The target is the peroxide-responsive repressor PerR from Eubacteriales.

Target sequence: MKYSRQRRLILDIVKSNPVHPTAEWVYQQAREEMPSIGIATVYRNLNALSNIGEIERISSADGIDRFDGNAAEHYHMQCCKCGKLIDLKAKDTAALEELRKVINTTFDVAGEDITVTTTLLRGVCDKCADTKN

Starting antibody Fv, with heavy (HC) and light (LC) chains each numbered sequentially: VH: EVQLQESGPSLVKPSQTLSLTCSVTGDSITYHYWSWIRKFPGNKLEYMGYINPNGKTYYHPSLKSRISITRDTSKNQYYLQLNSVTTEDTATYYCASGFPFVWGAGTTVTVSS VL: DIVLTQSPATLSVTPGDSVSLSCRASQSVDIGLHWYQQKSHESPRLLIKYADDRISGIPSRFSGSGSGTDFTLSINSVETEDFGMYFCQQMEVSPHTFGGGTKLEIK

Predicted structure:
């Protein structure tokens, strides 16, 4: 599907960023190329991209959303010190399948298998662990 | 979870400079727009201005000649200075994150002789 | 400057009533309209962002609607904890502005 100029720019910003940006950060970057773009437009496009699966919207209780350009099934860790959202890599695909089986046997559901789209974990990132104390 | 706490004097004399500090925990000050908002007696809210992730500021035109918003990224704090205050600047001052989506507790500042 | 006009200024209701609060912008703000609640002696709390996106933890009896210039905050079956001030806000056009507020009070 062909995206508008605004939506393409926003998608490129999210996908090119190794940090999972907030809408405000995406807005700041988008204005560098499109100075007249509004924050509501950025927010609408981020939600539209999330709804069709191009990116993942990760919501938190404080109302600050973050966006992951990698929409594949995966796990995230939010650093307790700096707040950065980090992609966790599994040791191998067999390990992920075992985890999925445990999830499906742990919870009492009547329907189909539970599918993990994204999971948020808490921990300390490498940078904050190295600068400890 | 972002938390904000205002600190500074509760009483300032007319013609002096009001200086407030916002201490931020739970996120880096370099990732959001950081705002100052005040609430006057009578429940009127005024958006004073912000500092963005790049350190660029925006000020309400009515305050532009007297306001300064700065930050210290090493302390994860940002600041309000309001020069030449009058009794009309008496208000509760709030710091706020993003599109003032998360508000600090607020600090009441009285401008009086 | 974009003027946000909230109406009514005061809304007196009995718990259990359903109400709608209005915010009208002097020019379009697209979906960039946000709603806050402020109870006595508390700081404002964000209820709804971007016209209709309810914040996690806000009861489902709160909902928002509208775009452009006309926006509504609805409270379905008001509870005693809902009384207080409600403000709308826009940040789409500088300077960023707030509405004058609606006081929701017990009848």
């Amino acid at each position: 599907m062909k995206y508008s100029r605004q939506r393409r720019l926003i998608l490129d910003i999210v996908k090119s960023n190794p940090v999972h940006p907030t809408a405000e950060w995406v807005y700041q970057q988008a204005r560098e190329e499109m100075p007249s773009i509004g924050i509501a437009t950025v927010y609408r496009n981020l939600n539209a991209l999330s709804n069709i699966g191009e990116i993942e919207r990760i919501s938190s209780a404080d109302g600050i959303d973050r966006f992951d350009g990698n929409a594949a099934e995966h796990y995230h860790m939010q650093c307790c010190k700096c707040g950065k959202l980090i992609d966790l890599k599994a040791k191998d695909t067999a390990a992920l399948e075992e985890l999925r089986k445990v999830i499906n046997t742990t919870f009492d559901v009547a329907g189909e298998d539970i599918t993990v789209t994204t999971t948020l974990l808490r921990g300390v990132c490498d940078k904050c662990a190295d600068t400890k104390n | 979870e972002v938390q904000l706490q205002e600190s500074g004097p509760s009483l300032v004399k007319p013609s002096q400079t009001l200086s407030l500090t916002c201490s931020v925990t739970g996120d880096s000050i370099t990732y959001h727009y950081w705002s100052w908002i005040r609430k006057f007696p009578g429940n009127k809210l005024e958006y004073m201005g912000y500092i963005n992730p790049n350190g660029k500021t925006y000020y309400h035109p009515s305050l532009k000649s007297r306001i300064s918003i700065t930050r210290d990224t090493s302390k994860n704090q940002y600041y309000l200075q309001l020069n030449s205050v009058t009794t009309e600047d008496t208000a509760t001052y709030y710091c706020a994150s993003g599109f003032p989506f998360v508000w600090g507790a607020g600090t009441t500042v009285t401008v009086s002789s | 400057d974009i003027v946000l006009t909230q109406s009514p200024a005061t809304l007196s209701v009995t718990p259990g009533d359903s109400v709608s609060l209005s915010c009208r912008a002097s020019q379009s703000v697209d979906i960039g309209l946000h709603w806050y609640q402020q109870k006595s002696h508390e700081s404002p709390r964000l209820l709804i962002k971007y016209a209709d996106d309810r914040i996690s933890g806000i009861p489902s009896r709160f909902s928002g609607s509208g775009s452009g210039t006309d926006f509504t905050l609805s409270i379905n079956s008001v509870e005693t904890e809902d009384f207080g001030m409600y403000f709308c806000q826009q940040m789409e056009v500088s300077p960023h502005t707030f509405g004058g507020g609606t006081k929701l009070e017990i009848k």

All structures and binding outcomes here are computed predictions, not measurements.

## Variant 1: HC D27E

Problem: HC D27, in CDR-H1, forms a salt bridge with target R66. What does lengthening it with D27E do?

Solution: The mutation is expected to hurt, and the complex cannot be modelled reliably. Since the charge is unchanged, side-chain reach probably matters. The starting design remains the template.

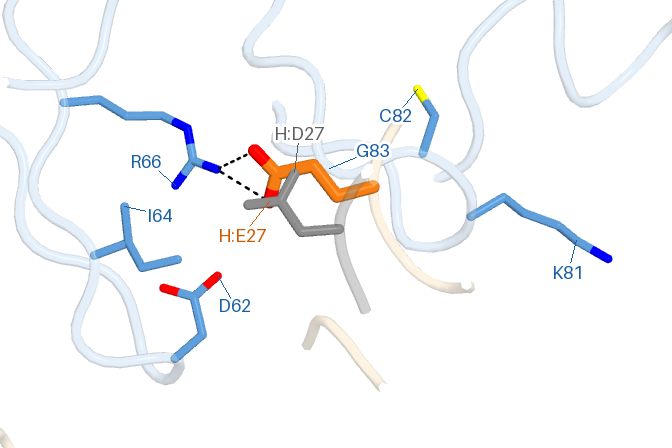
HC D27E near target D62, I64 and R66, with the old side chain gray, the new one orange and target residues blue. These views use one predicted model apiece and draw its polar contacts as dashes; the text goes by what most predictions agree on, which may be fewer bonds.

## Variant 2: HC G98L, LC G32S

Problem: HC G98 (CDR-H3) grazes target E24, and LC G32 (CDR-L1) grazes target A40. How do G98L and G32S fare together?

Solution: They bring a large predicted loss, with no dependable binding mode. Either glycine may provide clearance or a backbone shape that larger residues cannot.

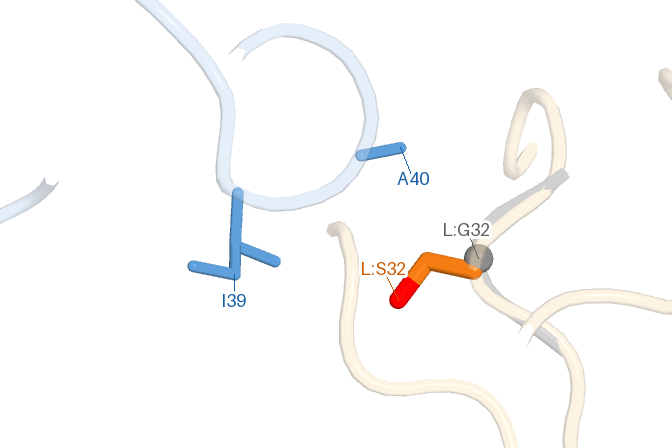
LC G32S beside target I39 and A40.

## Variant 3: LC K49W

Problem: Framework residue LC K49 lies against target Y43 near R57, hydrogen-bonds to the G63 backbone and pairs with D65. What follows from K49W?

Solution: Predicted binding falls sharply, and the antibody's placement becomes uncertain. Tryptophan adds bulk and cannot form the salt bridge, both plausible costs.

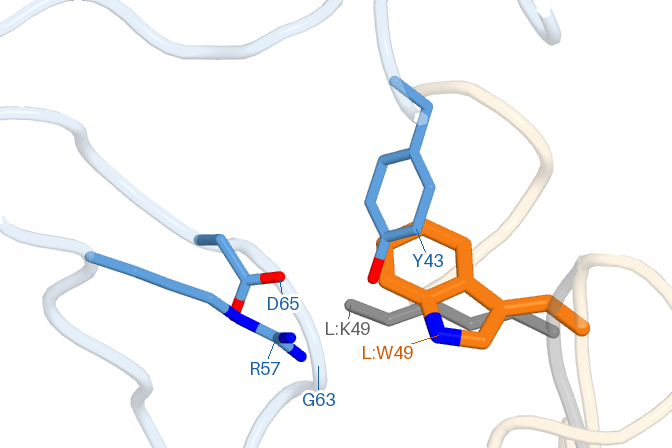
LC K49W laid onto the template's pose, with target Y43, R57, G63 and D65.

## Variant 4: LC I31F

Problem: LC I31, in CDR-L1, only brushes target A40 and R44. What happens with the aromatic I31F?

Solution: This is expected to hurt badly, and no trustworthy complex emerges. The ring may be too large to fit beside this target helix.

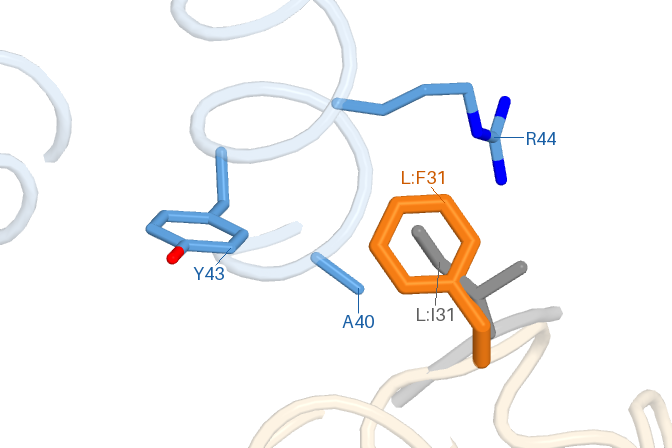
LC I31F near target A40, Y43 and R44.

## Variant 5: LC M91I

Problem: LC M91, in CDR-L3, makes slight contact with target I39. How does the branched M91I compare?

Solution: The result is a large predicted gain and a new template. LC I91 and LC Y50 now pack against target I39, and LC I31 against A40, while LC E92 loses its packing there. The stiffer isoleucine probably fits this hydrophobic patch more snugly.

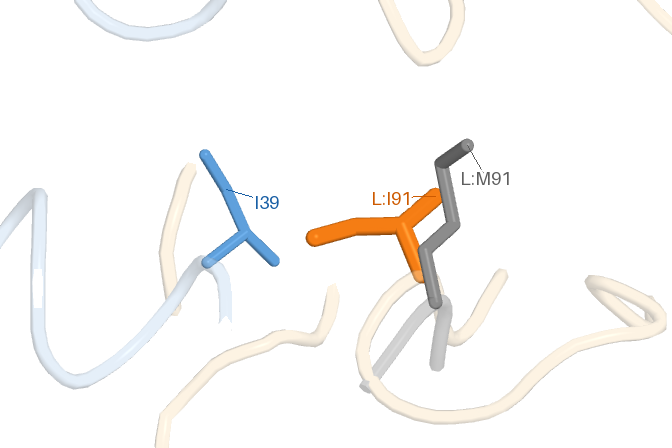
LC M91I beside target I39.

## Variant 6: HC Y31S, HC P100A, LC D53E

Problem: HC Y31 (CDR-H1) skims target T22 and W25, and HC P100 (CDR-H3) has no persistent contact. LC D53 (CDR-L2) hydrogen-bonds to target Y43 and pairs with R57, near D65. What do Y31S, P100A and D53E do?

Solution: They are expected to help, and all enter the template. HC S31 hydrogen-bonds to target R66, HC A100 still makes no steady contact, and LC E53 keeps the same partners. HC F101 gains packing on target G63 and I64, and LC E92 on G38, while HC Y33 leaves Y27 and LC Y50 leaves I39. The new bond or a resettled CDR-H3 could be responsible.

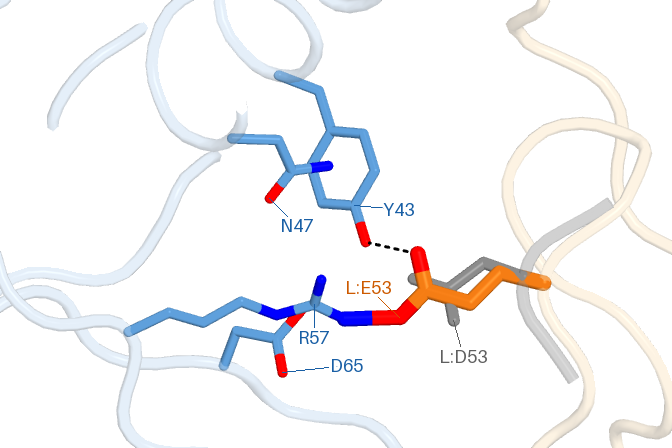
LC D53E among target Y43, R57 and D65.

## Variant 7: HC Y33F, HC F101Y

Problem: HC Y33 (CDR-H1) rests on target E24 and Q28, hydrogen-bonding to the latter. HC F101 (CDR-H3) covers target E24, G63 and I64. What comes of moving a hydroxyl with Y33F and F101Y?

Solution: A predicted gain makes this pair part of the template. HC F33 gives up its hydrogen bond but adds packing on target W25. HC Y101 keeps its packing and hydrogen-bonds to target E24. Each ring seems better matched to its neighbours, though their contributions are not separated.

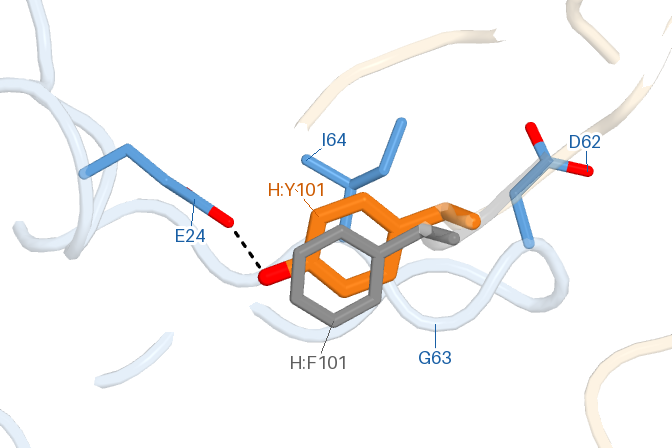
HC F101Y with target E24, G63 and I64.

## Variant 8: LC I31T, LC Y50F, LC E92L

Problem: LC I31 touches target A40, and LC Y50 (CDR-L2) lies on Y43. LC E92 (CDR-L3) contacts target G38 and hydrogen-bonds to the A40 backbone. How do I31T, Y50F and E92L fare?

Solution: The predicted loss is large. LC T31 hydrogen-bonds to target R44 and LC F50 spreads over I39, A40 and Y43, but LC L92 makes only glancing contact. HC N52 also loses its bond to target Q28. The lost hydrogen bonds may outweigh the new contacts.

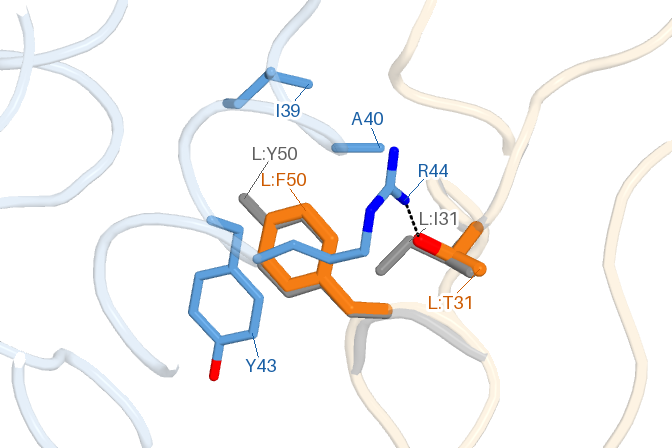
LC Y50F and I31T near target I39, A40, Y43 and R44, with the old binder laid onto the new pose.

## Variant 9: HC D27N, HC Y101F, LC D30S

Problem: HC D27 pairs with target R66, and HC Y101 hydrogen-bonds to E24. LC D30 (CDR-L1) touches target A40 and pairs with R44. What is the effect of D27N, Y101F and D30S?

Solution: Together they are expected to hurt greatly. LC S30 hydrogen-bonds to target R44, but both salt bridges vanish, and HC F101 retains only packing. Bonds from HC V2 to target D62 and HC N52 to Q28 also go. Neutral groups probably anchor the arginines less well.

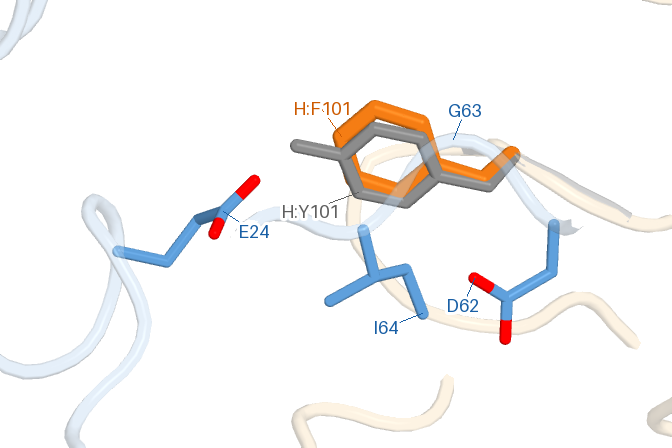
HC Y101F near target E24, G63 and I64, with the old binder laid onto the new pose.

## Variant 10: HC D27F, HC Y101F, LC D30W

Problem: The template's HC D27, HC Y101 and LC D30 engage target R66, E24 and R44, respectively. What about the aromatic set D27F, Y101F and D30W?

Solution: Another large predicted loss follows, without a reliable structure. Rings can stack against arginine, but here they apparently cannot replace the charges and hydroxyl removed.

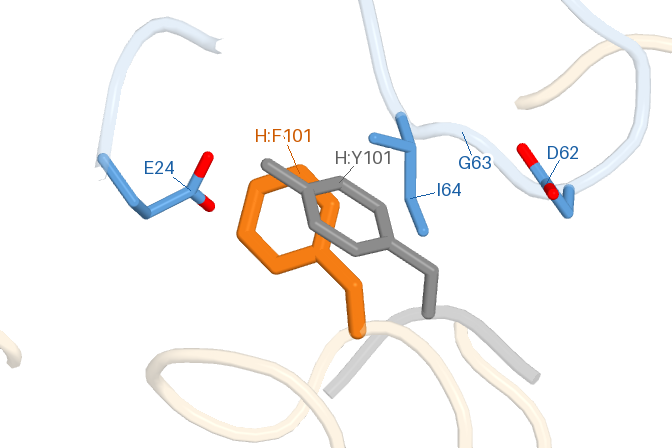
HC Y101F with target E24, D62, G63 and I64.

## Variant 11: HC D27H, LC D30V

Problem: Now HC Y101 stays, and only the aspartates facing target R66 and R44 change. How do HC D27H and LC D30V perform?

Solution: Predicted binding again drops steeply. HC H27 rests on target G83 and LC V30 on A40, with neither salt bridge left. This suggests that at least one aspartate is important in its own right.

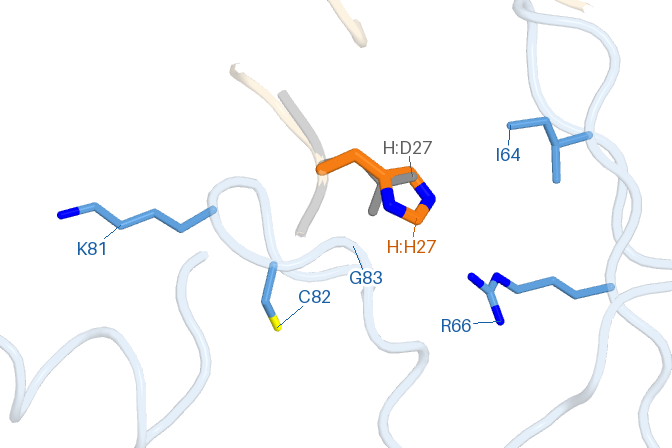
HC D27H near target R66 and G83, with the old binder laid onto the new pose.

## Variant 12: HC V102I, LC Y50N

Problem: HC V102 (CDR-H3) contacts target D62, and LC Y50 lies on Y43. What results from V102I with Y50N?

Solution: The pair is expected to hurt considerably and leaves the binding mode unresolved. Losing the aromatic contact is a plausible cause, although the larger isoleucine could contribute.

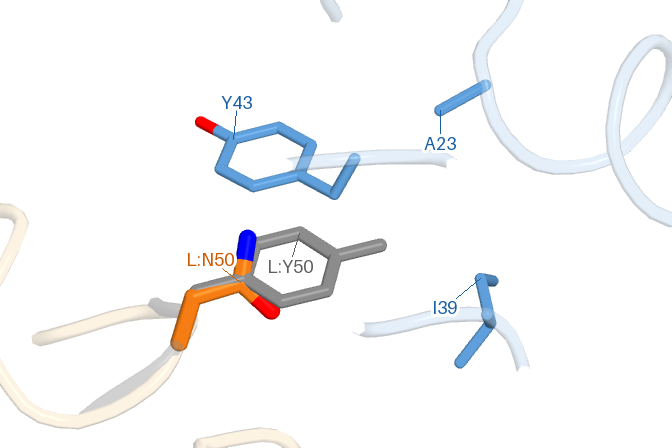
LC Y50N laid onto the template's pose, with target I39 and Y43.

## Variant 13: HC N52Q, LC K49N, LC S56I

Problem: HC N52 (CDR-H2) hydrogen-bonds to target Q28, LC K49 engages G63 and D65, and LC S56 (CDR-L2) grazes A61. What do N52Q, K49N and S56I bring?

Solution: They give a large predicted loss. HC Q52 keeps its bond and LC I56 meets target S59, but LC N49 merely brushes Y43. LC E53 trades its hydrogen bond to target Y43 for packing. As with K49W, losing the lysine's polar contacts is a likely cost.

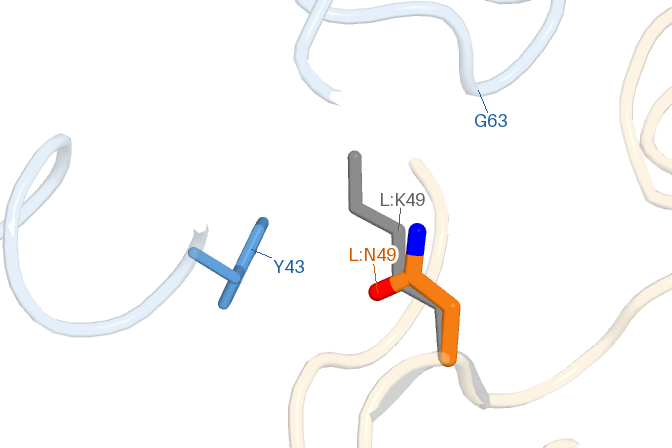
LC K49N near target Y43 and G63, with the old binder laid onto the new pose.

## Variant 14: LC G32F

Problem: LC G32 makes marginal contact with target A40. What does G32F do alone?

Solution: It is expected to hurt severely, with no credible complex. This fits the earlier variant containing G32S and suggests little room for a side chain.

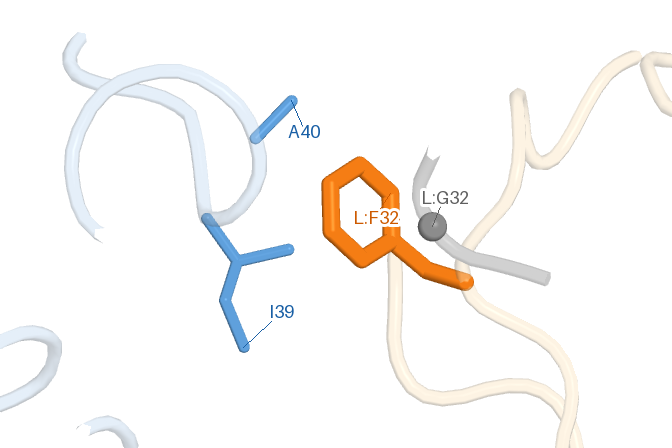
LC G32F beside target I39 and A40.

## Variant 15: HC S31R

Problem: HC S31 hydrogen-bonds to target R66. What happens when S31R puts a positive charge there?

Solution: Predicted binding is essentially unchanged, so the template keeps serine. HC R31 makes a backbone hydrogen bond to target R66, which may explain why the nearby like charges are tolerated.

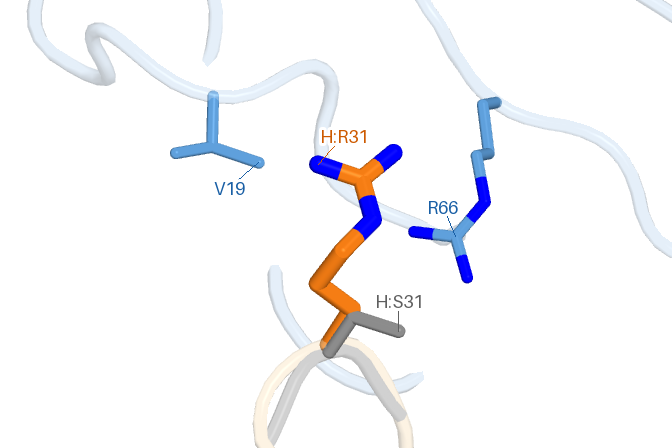
HC S31R near target V19 and R66.

## What the target wants

Variant 7 is the best design, a large predicted gain over the start with a confidently modelled interface. It carries HC Y31S, Y33F, P100A and F101Y, plus LC D53E and M91I.

Final sequence: VH: EVQLQESGPSLVKPSQTLSLTCSVTGDSITSHFWSWIRKFPGNKLEYMGYINPNGKTYYHPSLKSRISITRDTSKNQYYLQLNSVTTEDTATYYCASGFAYVWGAGTTVTVSS VL: DIVLTQSPATLSVTPGDSVSLSCRASQSVDIGLHWYQQKSHESPRLLIKYADERISGIPSRFSGSGSGTDFTLSINSVETEDFGMYFCQQIEVSPHTFGGGTKLEIK

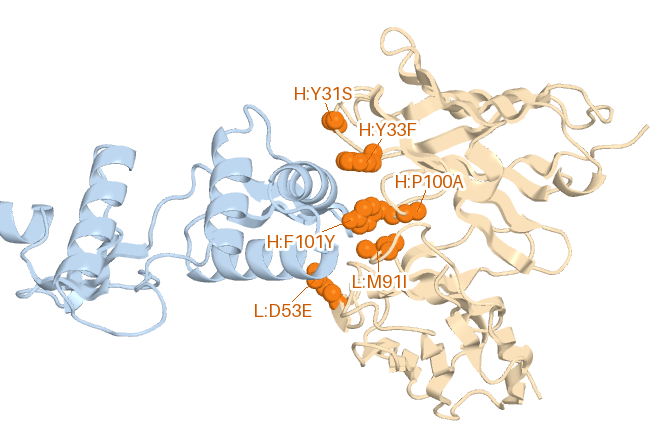
The final complex, with the target pale blue, the binder pale orange and changed side chains as orange spheres.

The predictions favor complementary charges: aspartate at HC 27 for target R66, aspartate at LC 30 for R44, an acid at LC 53 for R57, and lysine at LC 49 for D65.

They also favor close packing, with LC I91 on target I39, LC I31 on A40, LC Y50 on Y43, and HC F33 on E24, W25 and Q28. HC Y101 adds a hydroxyl for target E24, and LC E92 bonds to the A40 backbone. Only M91I improves predicted binding in isolation; the other retained mutations are supported as groups.

The changes to avoid are lengthening HC D27, removing the salt bridges, and adding aromatic bulk at LC 31, 32 or 49.